# Review of an antibody Fv series against a bacterial ferredoxin

The starting design was an antibody Fv modelled against a bacterial ferredoxin, a small iron-sulfur electron carrier.

Starting design: VH: QITLKESGPTLVKPTQTLTLTCTFSGFSLPTDIIMISWIRQPPGKALEWLALIFIKKVLPNNPSLKSRLTVTKDTSKNQVVLTMTNMDPVDTATYYCARRAGLGYYDYWGQGTLVTVSS VL: DIQMTQSPSSLSTSVGDRVTITCRASQGIISRLAWYQQKPGKAPKLLIYEASTLQSGVASRFSGSGSGTDFTFTISSLQPEDVATYFCQQARYYSATFGQGTKLEIK

Target: MAFVVAEPCIKCKYTDCVEVCPVDCFHEGPNFLVIDPDECIDCTLCEPECPVTAIFREEELPEKWEHYTELNADLSQDWPVITEQKDPPPDADEWAEVEEKYEHLER

Modelled complex:
């Protein structure tokens, strides 16, 4: 069982969650973060730190976002690890409350 | 088996600096993830979380005590060290180190050390 | 900061009785709640985590329930060795907060 980064993170990528990850299981893309499910230890630290509430335990993930479980696993194999918090994209705040962002995901 | 033990002075005068050491064992490094908290309990009162440290990072300490607390580690000795400056009689408490499990609960505790702050 | 409020502050009852203690969080913590037993001069002992999961080696007469903000701890049939103070702890945030405790005594 692992934590999953879901749709609210797309175009926001605040990276507050990265700061608290004890195992550095986050991987970064151009406008999204993912968790490597094989490295995650279920410590729960990252979930409340996300400003847009994008991180969920797999079994608590909203049904509409079930596909993010596999997406996190797949992308974490391709994307580089991120170990330190970074400034979000300049327009992150403009996207914080936008819904249905899947089509905006950049690989 | 995981064990934790607190060590340090039991009597401190007001304004002095307290240094406590938590020594732990029963972990297989480097593959084990160690998350340790300092937690104190004033006599007859609730437990108060002070700090969380893990092998790679120290997270922001308890906000009400932030300017007075420093937590450091010595992984070669399996030790975590709490330093608290400007001690006051209200800081009299039993100080525990405890292991934080993955789901956020504390499953292993040291026996605690009572630190009394008085002139 | 999440405040944890327990009720009652003390309780005196008889061996064999059912004991109920409640814990309320000042904001939602999902099911991220632990219960501890503490005897005088000893460190807390974990009894229940994730609101309802019994820690290994803990007697089955102990149980917990609840989610969100309202949680209940129950001893189904009080035993003499259960005289102690009981605490709840929120585990949603890494800055844990603890209830003030409920002192349990036998009449």
């Amino acid at each position: 069982m692992a934590f999953v980064v879901a749709e609210p993170c797309i175009k926001c990528k605040y990276t507050d969650c990265v700061e608290v990850c004890p195992v550095d299981c986050f991987h970064e893309g151009p406008n999204f973060l993912v968790i490597d499910p094989d490295e995650c230890i279920d410590c729960t630290l990252c979930e409340p730190e996300c400003p847009v509430t994008a991180i969920f335990r797999e079994e608590e993930l909203p049904e509409k976002w079930e596909h993010y479980t596999e997406l996190n696993a797949d992308l974490s194999q391709d994307w580089p690890v991120i170990t330190e918090q970074k400034d979000p994209p300049p327009d992150a705040d403009e996207w914080a409350e936008v819904e249905e962002k899947y089509e905006h995901l950049e690989r | 088996q995981i064990t934790l033990k607190e060590s340090g002075p039991t009597l401190v005068k007001p304004t002095q600096t307290l240094t406590l050491t938590c020594t732990f064992s029963g972990f297989s490094l480097p593959t084990d993830i160690i998350m340790i908290s300092w937690i104190r309990q004033p006599p007859g009162k609730a437990l108060e979380w002070l700090a969380l440290i893990f092998i790679k990072k120290v997270l922001p300490n308890n906000p009400s005590l932030k300017s007075r607390l420093t937590v450091t580690k010595d992984t070669s000795k399996n030790q975590v060290v709490l330093t608290m400056t400007n001690m006051d009689p209200v800081d009299t408490a039993t100080y525990y180190c405890a292991r934080r499990a993955g789901l956020g609960y504390y499953d292993y505790w040291g026996q605690g050390t009572l630190v009394t702050v008085s002139s | 900061d999440i405040q944890m409020t327990q009720s009652p502050s003390s309780l005196s009852t008889s061996v064999g009785d059912r004991v109920t203690i409640t814990c309320r969080a000042s904001q939602g913590i999902i099911s991220r709640l632990a219960w501890y037993q503490q005897k005088p001069g000893k460190a807390p002992k974990l009894l229940i985590y994730e609101a309802s999961t019994l820690q290994s080696g803990v007697a089955s007469r102990f149980s917990g329930s609840g989610s969100g903000t309202d949680f209940t701890f129950t001893i189904s049939s009080l035993q003499p060795e259960d005289v102690a103070t009981y605490f709840c702890q929120q585990a949603r945030y890494y800055s844990a907060t603890f209830g003030q405790g409920t002192k349990l005594e036998i009449k």

Binder residues carry H: or L: for the heavy or light chain, and target residues have no prefix. Numbering is sequential along each chain. Every structure and outcome here was computed, and nothing was measured.

The heavy chain covered a largely nonpolar patch. H:I33 lay against V23 and I41, H:M35 against C43, and H:L52, H:F54 and H:L59 gathered around L45. H:K56 paired with D24, while H:K57 hydrogen-bonded to the backbone of V18 and E19, and H:R100 to that of C43.

The light chain faced more charged ground. L:R32 formed salt bridges with E47 and E60 while sitting near the like-charged R57, which paired with L:E50. L:I30, L:Y93 and L:Y94 touched E60, P48 and L45, respectively.

## 1. H:F54T

In CDR-H2, H:F54 rested against P22 and L45. Judging by the prediction, H:F54T probably improved binding over the start, and it was carried forward.

Threonine kept P22 and gave up L45, while H:K56 gained contact with P22. A small, polar side chain may have let the loop settle more comfortably than the aromatic ring did.

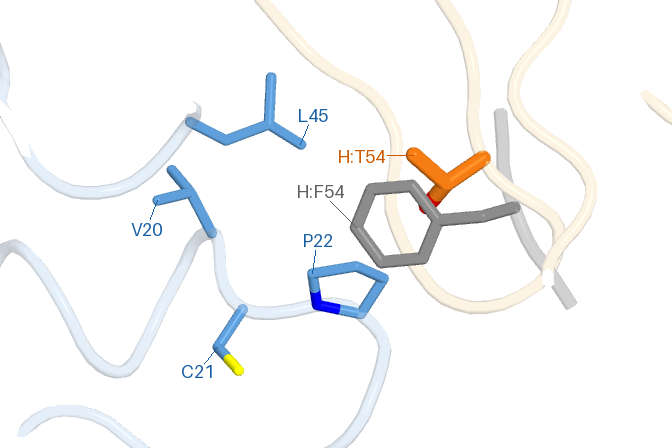
H:F54T near V20, C21, P22 and L45, with the old side chain gray, the new one orange and target residues blue. In every panel, a dashed line is a polar contact in that particular model; the text goes by what most predictions agree on, which may be fewer bonds.

## 2. H:K56H

H:K56, also in CDR-H2, touched P22 and formed a salt bridge with D24. H:K56H was expected to lower affinity for the target, so lysine stayed.

Histidine could not be placed reliably. It is shorter than lysine and mostly uncharged, but without a dependable structure the cause of the decline remained open.

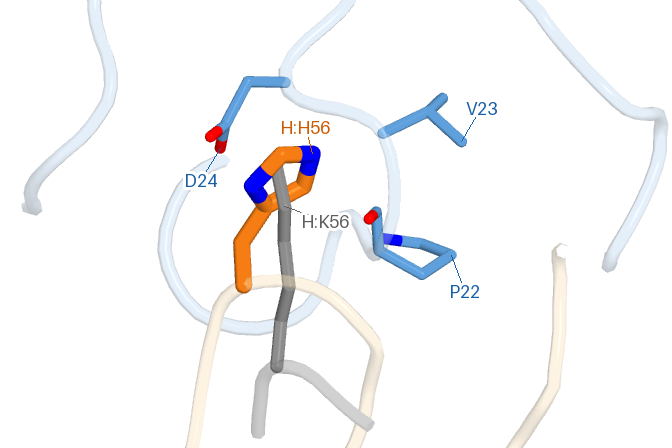
H:K56H beside target residues P22, V23 and D24.

## 3. H:I33V

In the best design so far, H:I33 of CDR-H1 leaned on I41. Carrying H:I33V, the binder was about unchanged in predicted binding, and the mutation was not kept.

Valine touched P22 and V23 as well as I41. Either branched hydrophobic residue seemed to suit this patch, and the added neighbours brought no evident benefit.

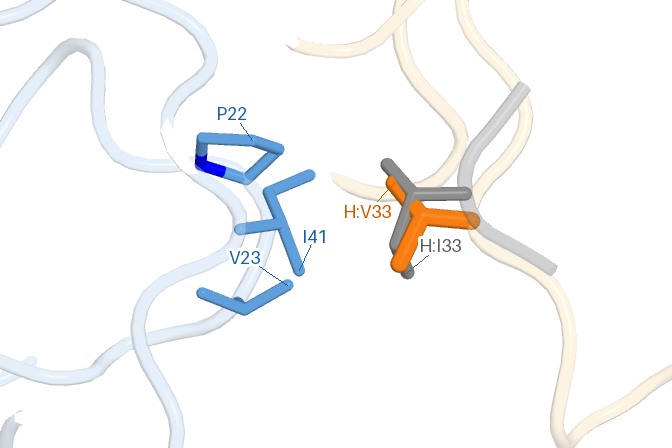
H:I33V with target residues P22, V23 and I41.

## 4. H:K56I+H:G102K

H:K56 contacted P22 and D24, while H:G102 in CDR-H3 only grazed I41, D42 and C43. H:K56I+H:G102K probably made little difference to modelled binding, and neither mutation was retained.

Isoleucine met V23 without the D24 salt bridge, and the new lysine lay against I41. Contacts appeared between H:P60 and E19, L:R32 and T44, and L:R92 and P48. Meanwhile H:M35 left C43, and H:R100 lost its hydrogen bonds to C43 and T44. Gains and losses may have cancelled, but the two mutations could not be judged separately.

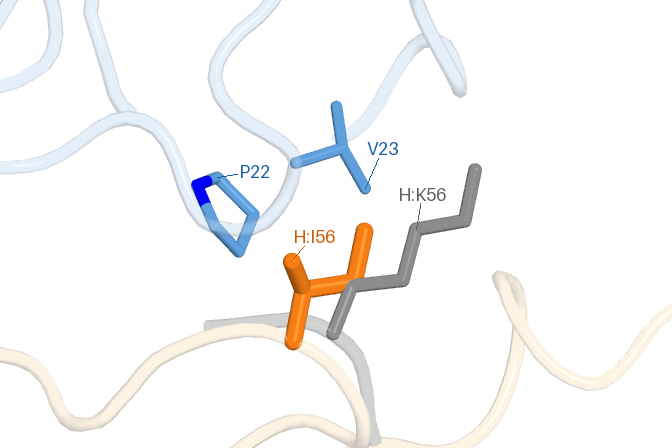
H:K56I near P22 and V23, with the old binder laid onto the new pose.

## 5. H:T54I

The threonine at H:54 sat against P22. H:T54I was expected to reduce affinity and was set aside.

The prediction gave no trustworthy placement for isoleucine. Both residues branch close to the backbone, so the extra bulk or the missing hydroxyl might have mattered, though no contacts were available to confirm either.

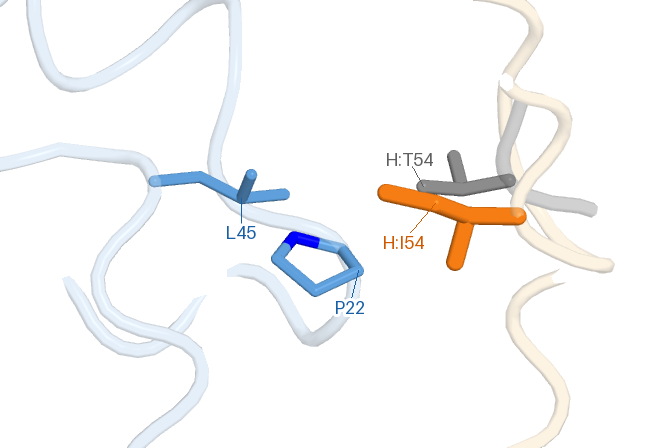
H:T54I with target residues P22 and L45.

## 6. H:T54W

The same threonine, next to P22, was exchanged for tryptophan. With H:T54W, the binder was predicted to bind less well than the best design so far, and threonine remained.

The pose was again uncertain. Phenylalanine, isoleucine and tryptophan all trailed threonine, suggesting that this position disfavored larger hydrophobic groups despite its nonpolar neighbours.

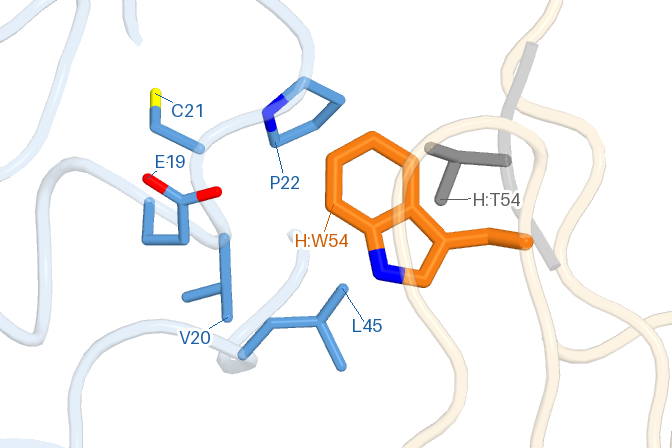
H:T54W among target residues E19, V20, C21, P22 and L45.

## 7. L:I30L

L:I30 in CDR-L1 lay against E60. L:I30L probably had no real effect on computed binding and was not adopted.

Leucine only brushed E60. The aliphatic contact with this glutamate apparently contributed little, since loosening it carried no clear cost.

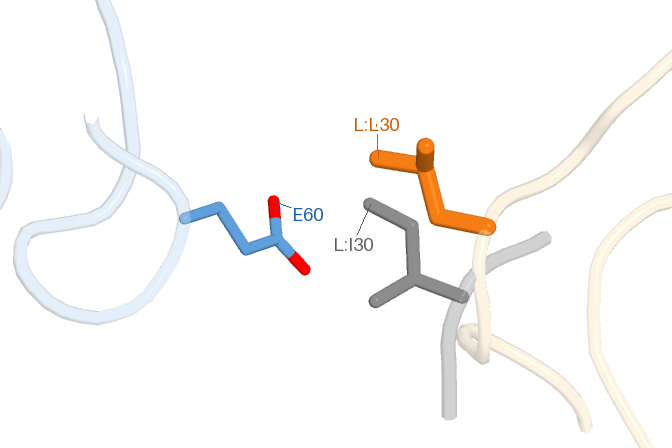
L:I30L beside target residue E60.

## 8. H:L103G

H:L103 in CDR-H3 made a backbone-to-backbone hydrogen bond with D42. H:L103G was expected to raise affinity, and it joined H:F54T in the best design so far.

Glycine kept the same bond, so the contacts did not explain the gain. Removing a side chain that made no steady target contact may have eased crowding or allowed a more favorable backbone shape.

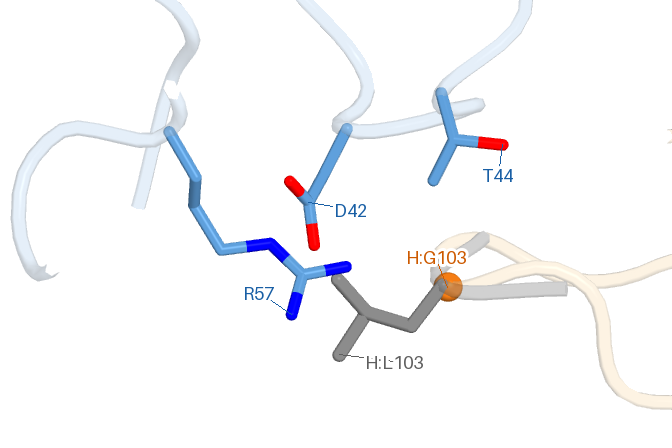
H:L103G with target residues D42, T44 and R57.

## 9. L:Y94F

L:Y94 in CDR-L3 rested on L45. Carrying L:Y94F, the binder was impaired in predicted binding, so tyrosine was retained.

Phenylalanine touched both L45 and P48, and no lost contact accounted for the result. The residues differ only by a hydroxyl, which may have helped orient the ring or suited a partly exposed site.

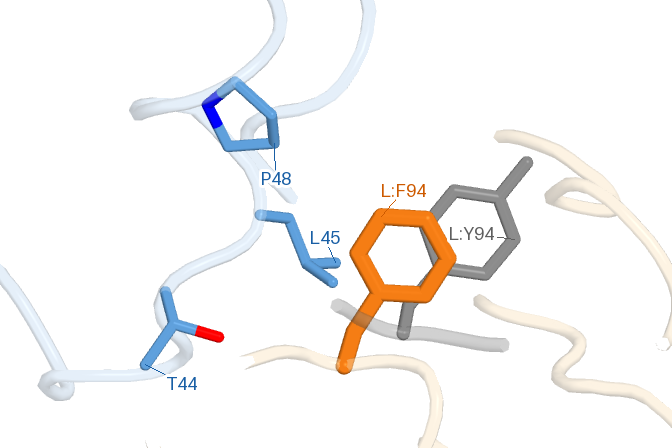
L:Y94F near target residues T44, L45 and P48.

## 10. L:I30Y

L:I30 still had E60 as its partner. According to the prediction, L:I30Y probably strengthened binding, and it was carried forward.

Tyrosine also lay against E60, with no new partner. Its broad ring and polar tip may have fitted this charged surface better than either isoleucine or leucine.

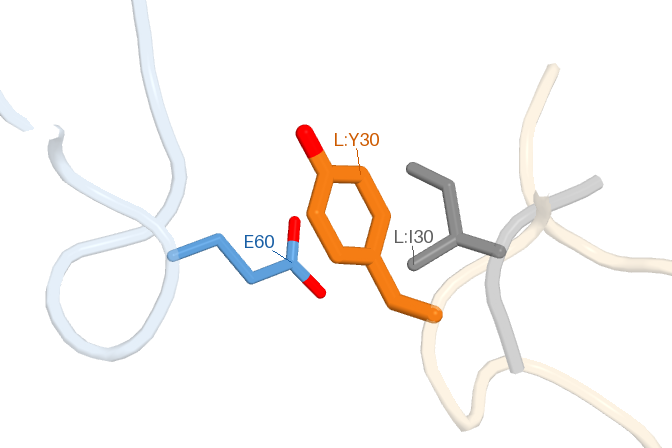
L:I30Y beside target residue E60.

## 11. L:E50L

L:E50 in CDR-L2 formed a salt bridge with R57 but also sat near the negatively charged D42. L:E50L was expected to lower affinity sharply and was dropped.

Leucine made only glancing contact with M1 and R57. Losing the salt bridge apparently outweighed any relief from repulsion. It may also have left R57 facing the positive L:R32 with less compensating charge.

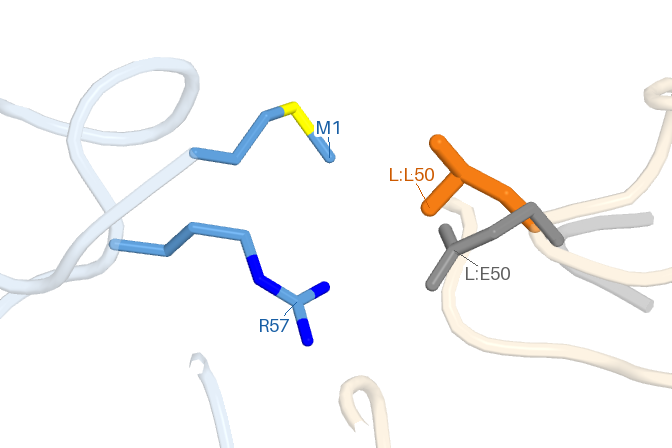
L:E50L with target residues M1 and R57.

## 12. H:I55P

H:I55 in CDR-H2 scarcely reached P22 at this stage. With H:I55P, the binder was about level with the best design so far in modelled binding, and isoleucine stayed.

Proline made similarly faint contact with P22. The loop seemed able to accept its constrained backbone without gaining from it.

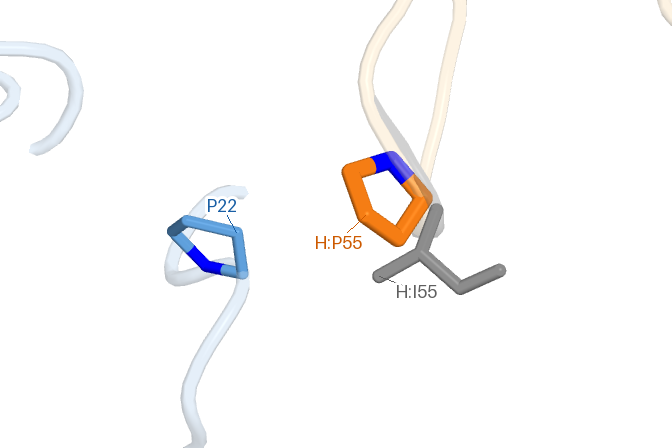
H:I55P beside target residue P22.

## 13. L:E50W

L:E50, paired with R57 and close to D42, was replaced by tryptophan. L:E50W probably impaired binding severely, going by the prediction, and was not kept.

The ring lay against M1 and R57, while L:Y94 lost a contact with P48. Tryptophan can stack favorably with arginine, but here that surface contact appeared a poor substitute for an opposite charge.

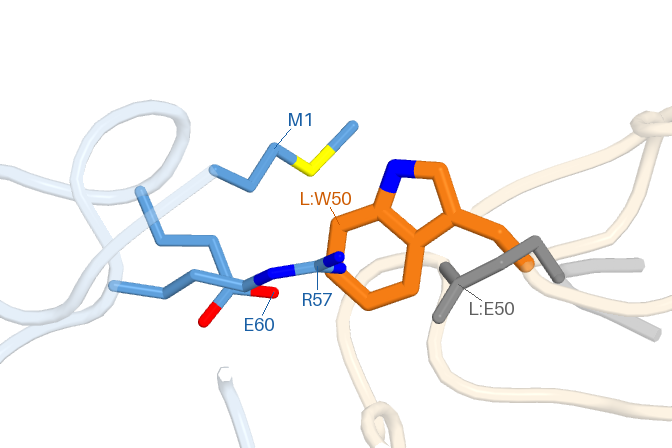
L:E50W near target residues M1, R57 and E60.

## 14. H:L59Y+L:Y93H

H:L59 in CDR-H2 touched L45, while L:Y93 in CDR-L3 by now had no consistent target contact. H:L59Y+L:Y93H was expected to increase affinity, and both mutations were carried forward.

The new tyrosine stayed on L45, and the histidine grazed P48. H:K56 lost contact with E19 and hydrogen bonds to the backbone of V18 and T83. A broader ring over L45 might have helped, but the contacts offered no clear explanation, and neither mutation was tried alone.

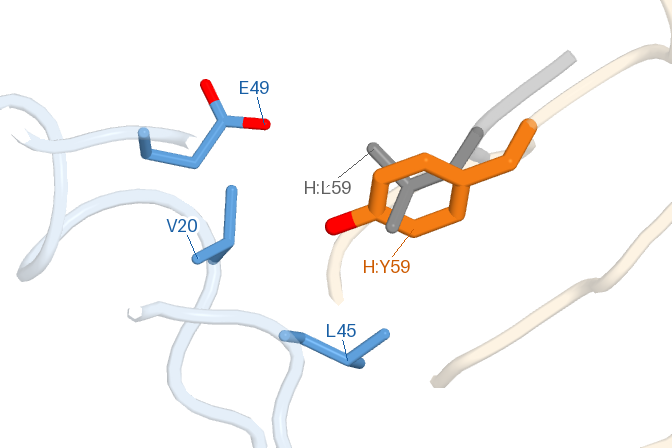
H:L59Y with target residues V20, L45 and E49.

## 15. L:E50W in the updated design

L:E50 still paired with R57, and its like-charged neighbour was now E59. Carrying L:E50W, the binder was greatly impaired in predicted binding relative to the best design so far, so glutamate remained.

Tryptophan again met M1 and R57. H:K56 regained hydrogen bonds to the backbone of V18 and T83, while H:G103 lost one to D42. A large penalty in both backgrounds pointed to the missing salt bridge as the common cause.

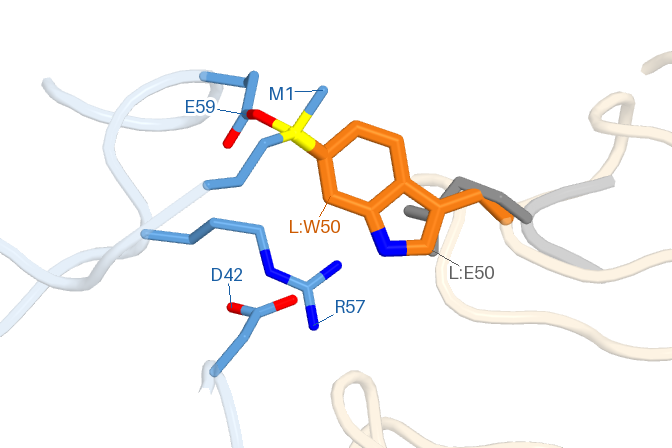
L:E50W among target residues M1, D42, R57 and E59.

## 16. L:E50I

The same glutamate, bridging to R57 near E59, was changed to isoleucine. L:E50I probably weakened computed binding and was discarded.

Isoleucine found no lasting contact with the target, although H:K56 gained a hydrogen bond to the T83 backbone. The contacts did not show why the penalty was smaller than with leucine or tryptophan. All three uncharged replacements trailed glutamate, consistent with a preference for negative charge opposite R57.

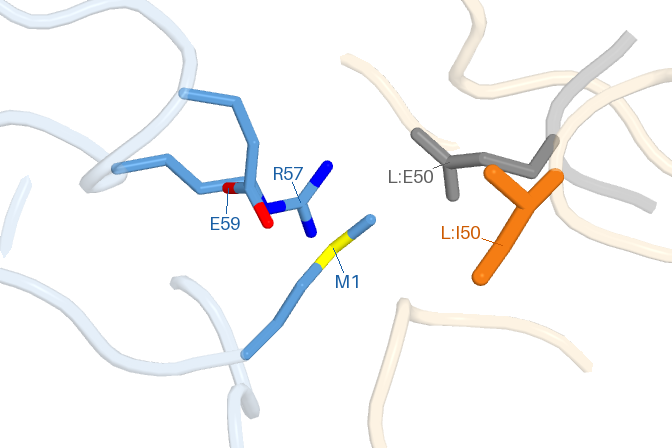
L:E50I with target residues M1, R57 and E59.

## 17. H:R100D

H:R100 in CDR-H3 hydrogen-bonded to T44 and the backbone of C43. H:R100D was expected to lower affinity greatly, and arginine was kept.

Aspartate made no stable contact, and the pose shifted. H:G103 lost its bonds to D42 and H:I55 left P22, while H:T54 met P22 and H:K56 picked up contacts with C21 and T83. Aspartate is short and cannot donate arginine's hydrogen bonds, and its charge likely suited this acidic target poorly.

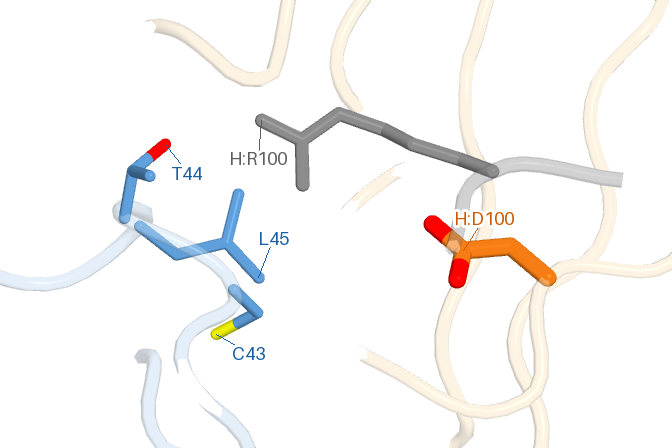
H:R100D near target residues C43, T44 and L45.

## 18. H:I55W

H:I55 now rested against P22. With H:I55W, the binder was weaker in predicted binding than the best design so far, and the mutation was left out.

Tryptophan did not settle against the target. H:Y59 gained contact with V20, but H:G103 lost a hydrogen bond to D42. Since compact proline had been tolerated, the bulky ring may have been too large to lie against P22.

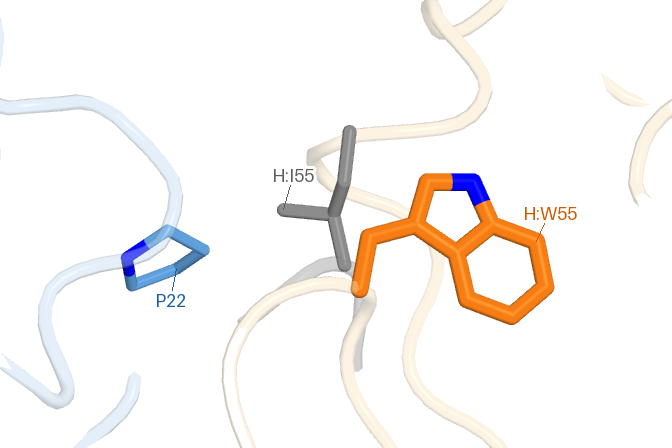
H:I55W beside target residue P22.

## The best design and what the target favors

The best design overall was design 14, carrying H:F54T+H:L59Y+H:L103G+L:I30Y+L:Y93H. It was predicted to bind far better than the start, with a confidently modelled interface.

Final design: VH: QITLKESGPTLVKPTQTLTLTCTFSGFSLPTDIIMISWIRQPPGKALEWLALITIKKVYPNNPSLKSRLTVTKDTSKNQVVLTMTNMDPVDTATYYCARRAGGGYYDYWGQGTLVTVSS VL: DIQMTQSPSSLSTSVGDRVTITCRASQGIYSRLAWYQQKPGKAPKLLIYEASTLQSGVASRFSGSGSGTDFTFTISSLQPEDVATYFCQQARHYSATFGQGTKLEIK

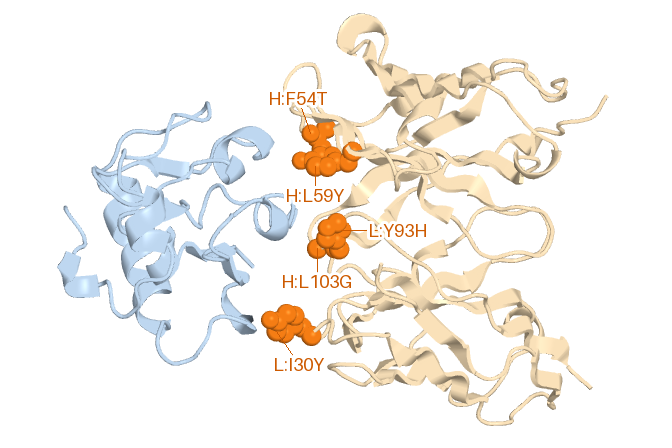
The whole final complex, with the target pale blue, the binder pale orange and side chains that differ from the start as orange spheres.

The predictions most strongly favored keeping two polar anchors: glutamate at L:50 opposite R57, and arginine at H:100 bonding to C43 and T44. L:R32 paired with E47 and E60, and L:R92 with E47, though neither was varied. Lysine at H:56 reached D24 and the C21 backbone and fared better than histidine, although isoleucine was tolerated alongside H:G102K.

On the nonpolar patch, the models accepted isoleucine or valine at H:33, with the unvaried H:M35 on C43. They favored small residues in the heavy-chain loops, namely threonine at H:54 and glycine at H:103, whose backbone bonded to D42. Tyrosine was preferred at L:30 against E60 and at L:94 against L45 and P48, while H:Y59 and L:H93 were supported only as a pair.

The predictions argued against larger hydrophobic residues at H:54, tryptophan at H:55 and removing the hydroxyl at L:94. Above all, they disfavored trading the L:50 charge for hydrophobic bulk or reversing the charge at H:100.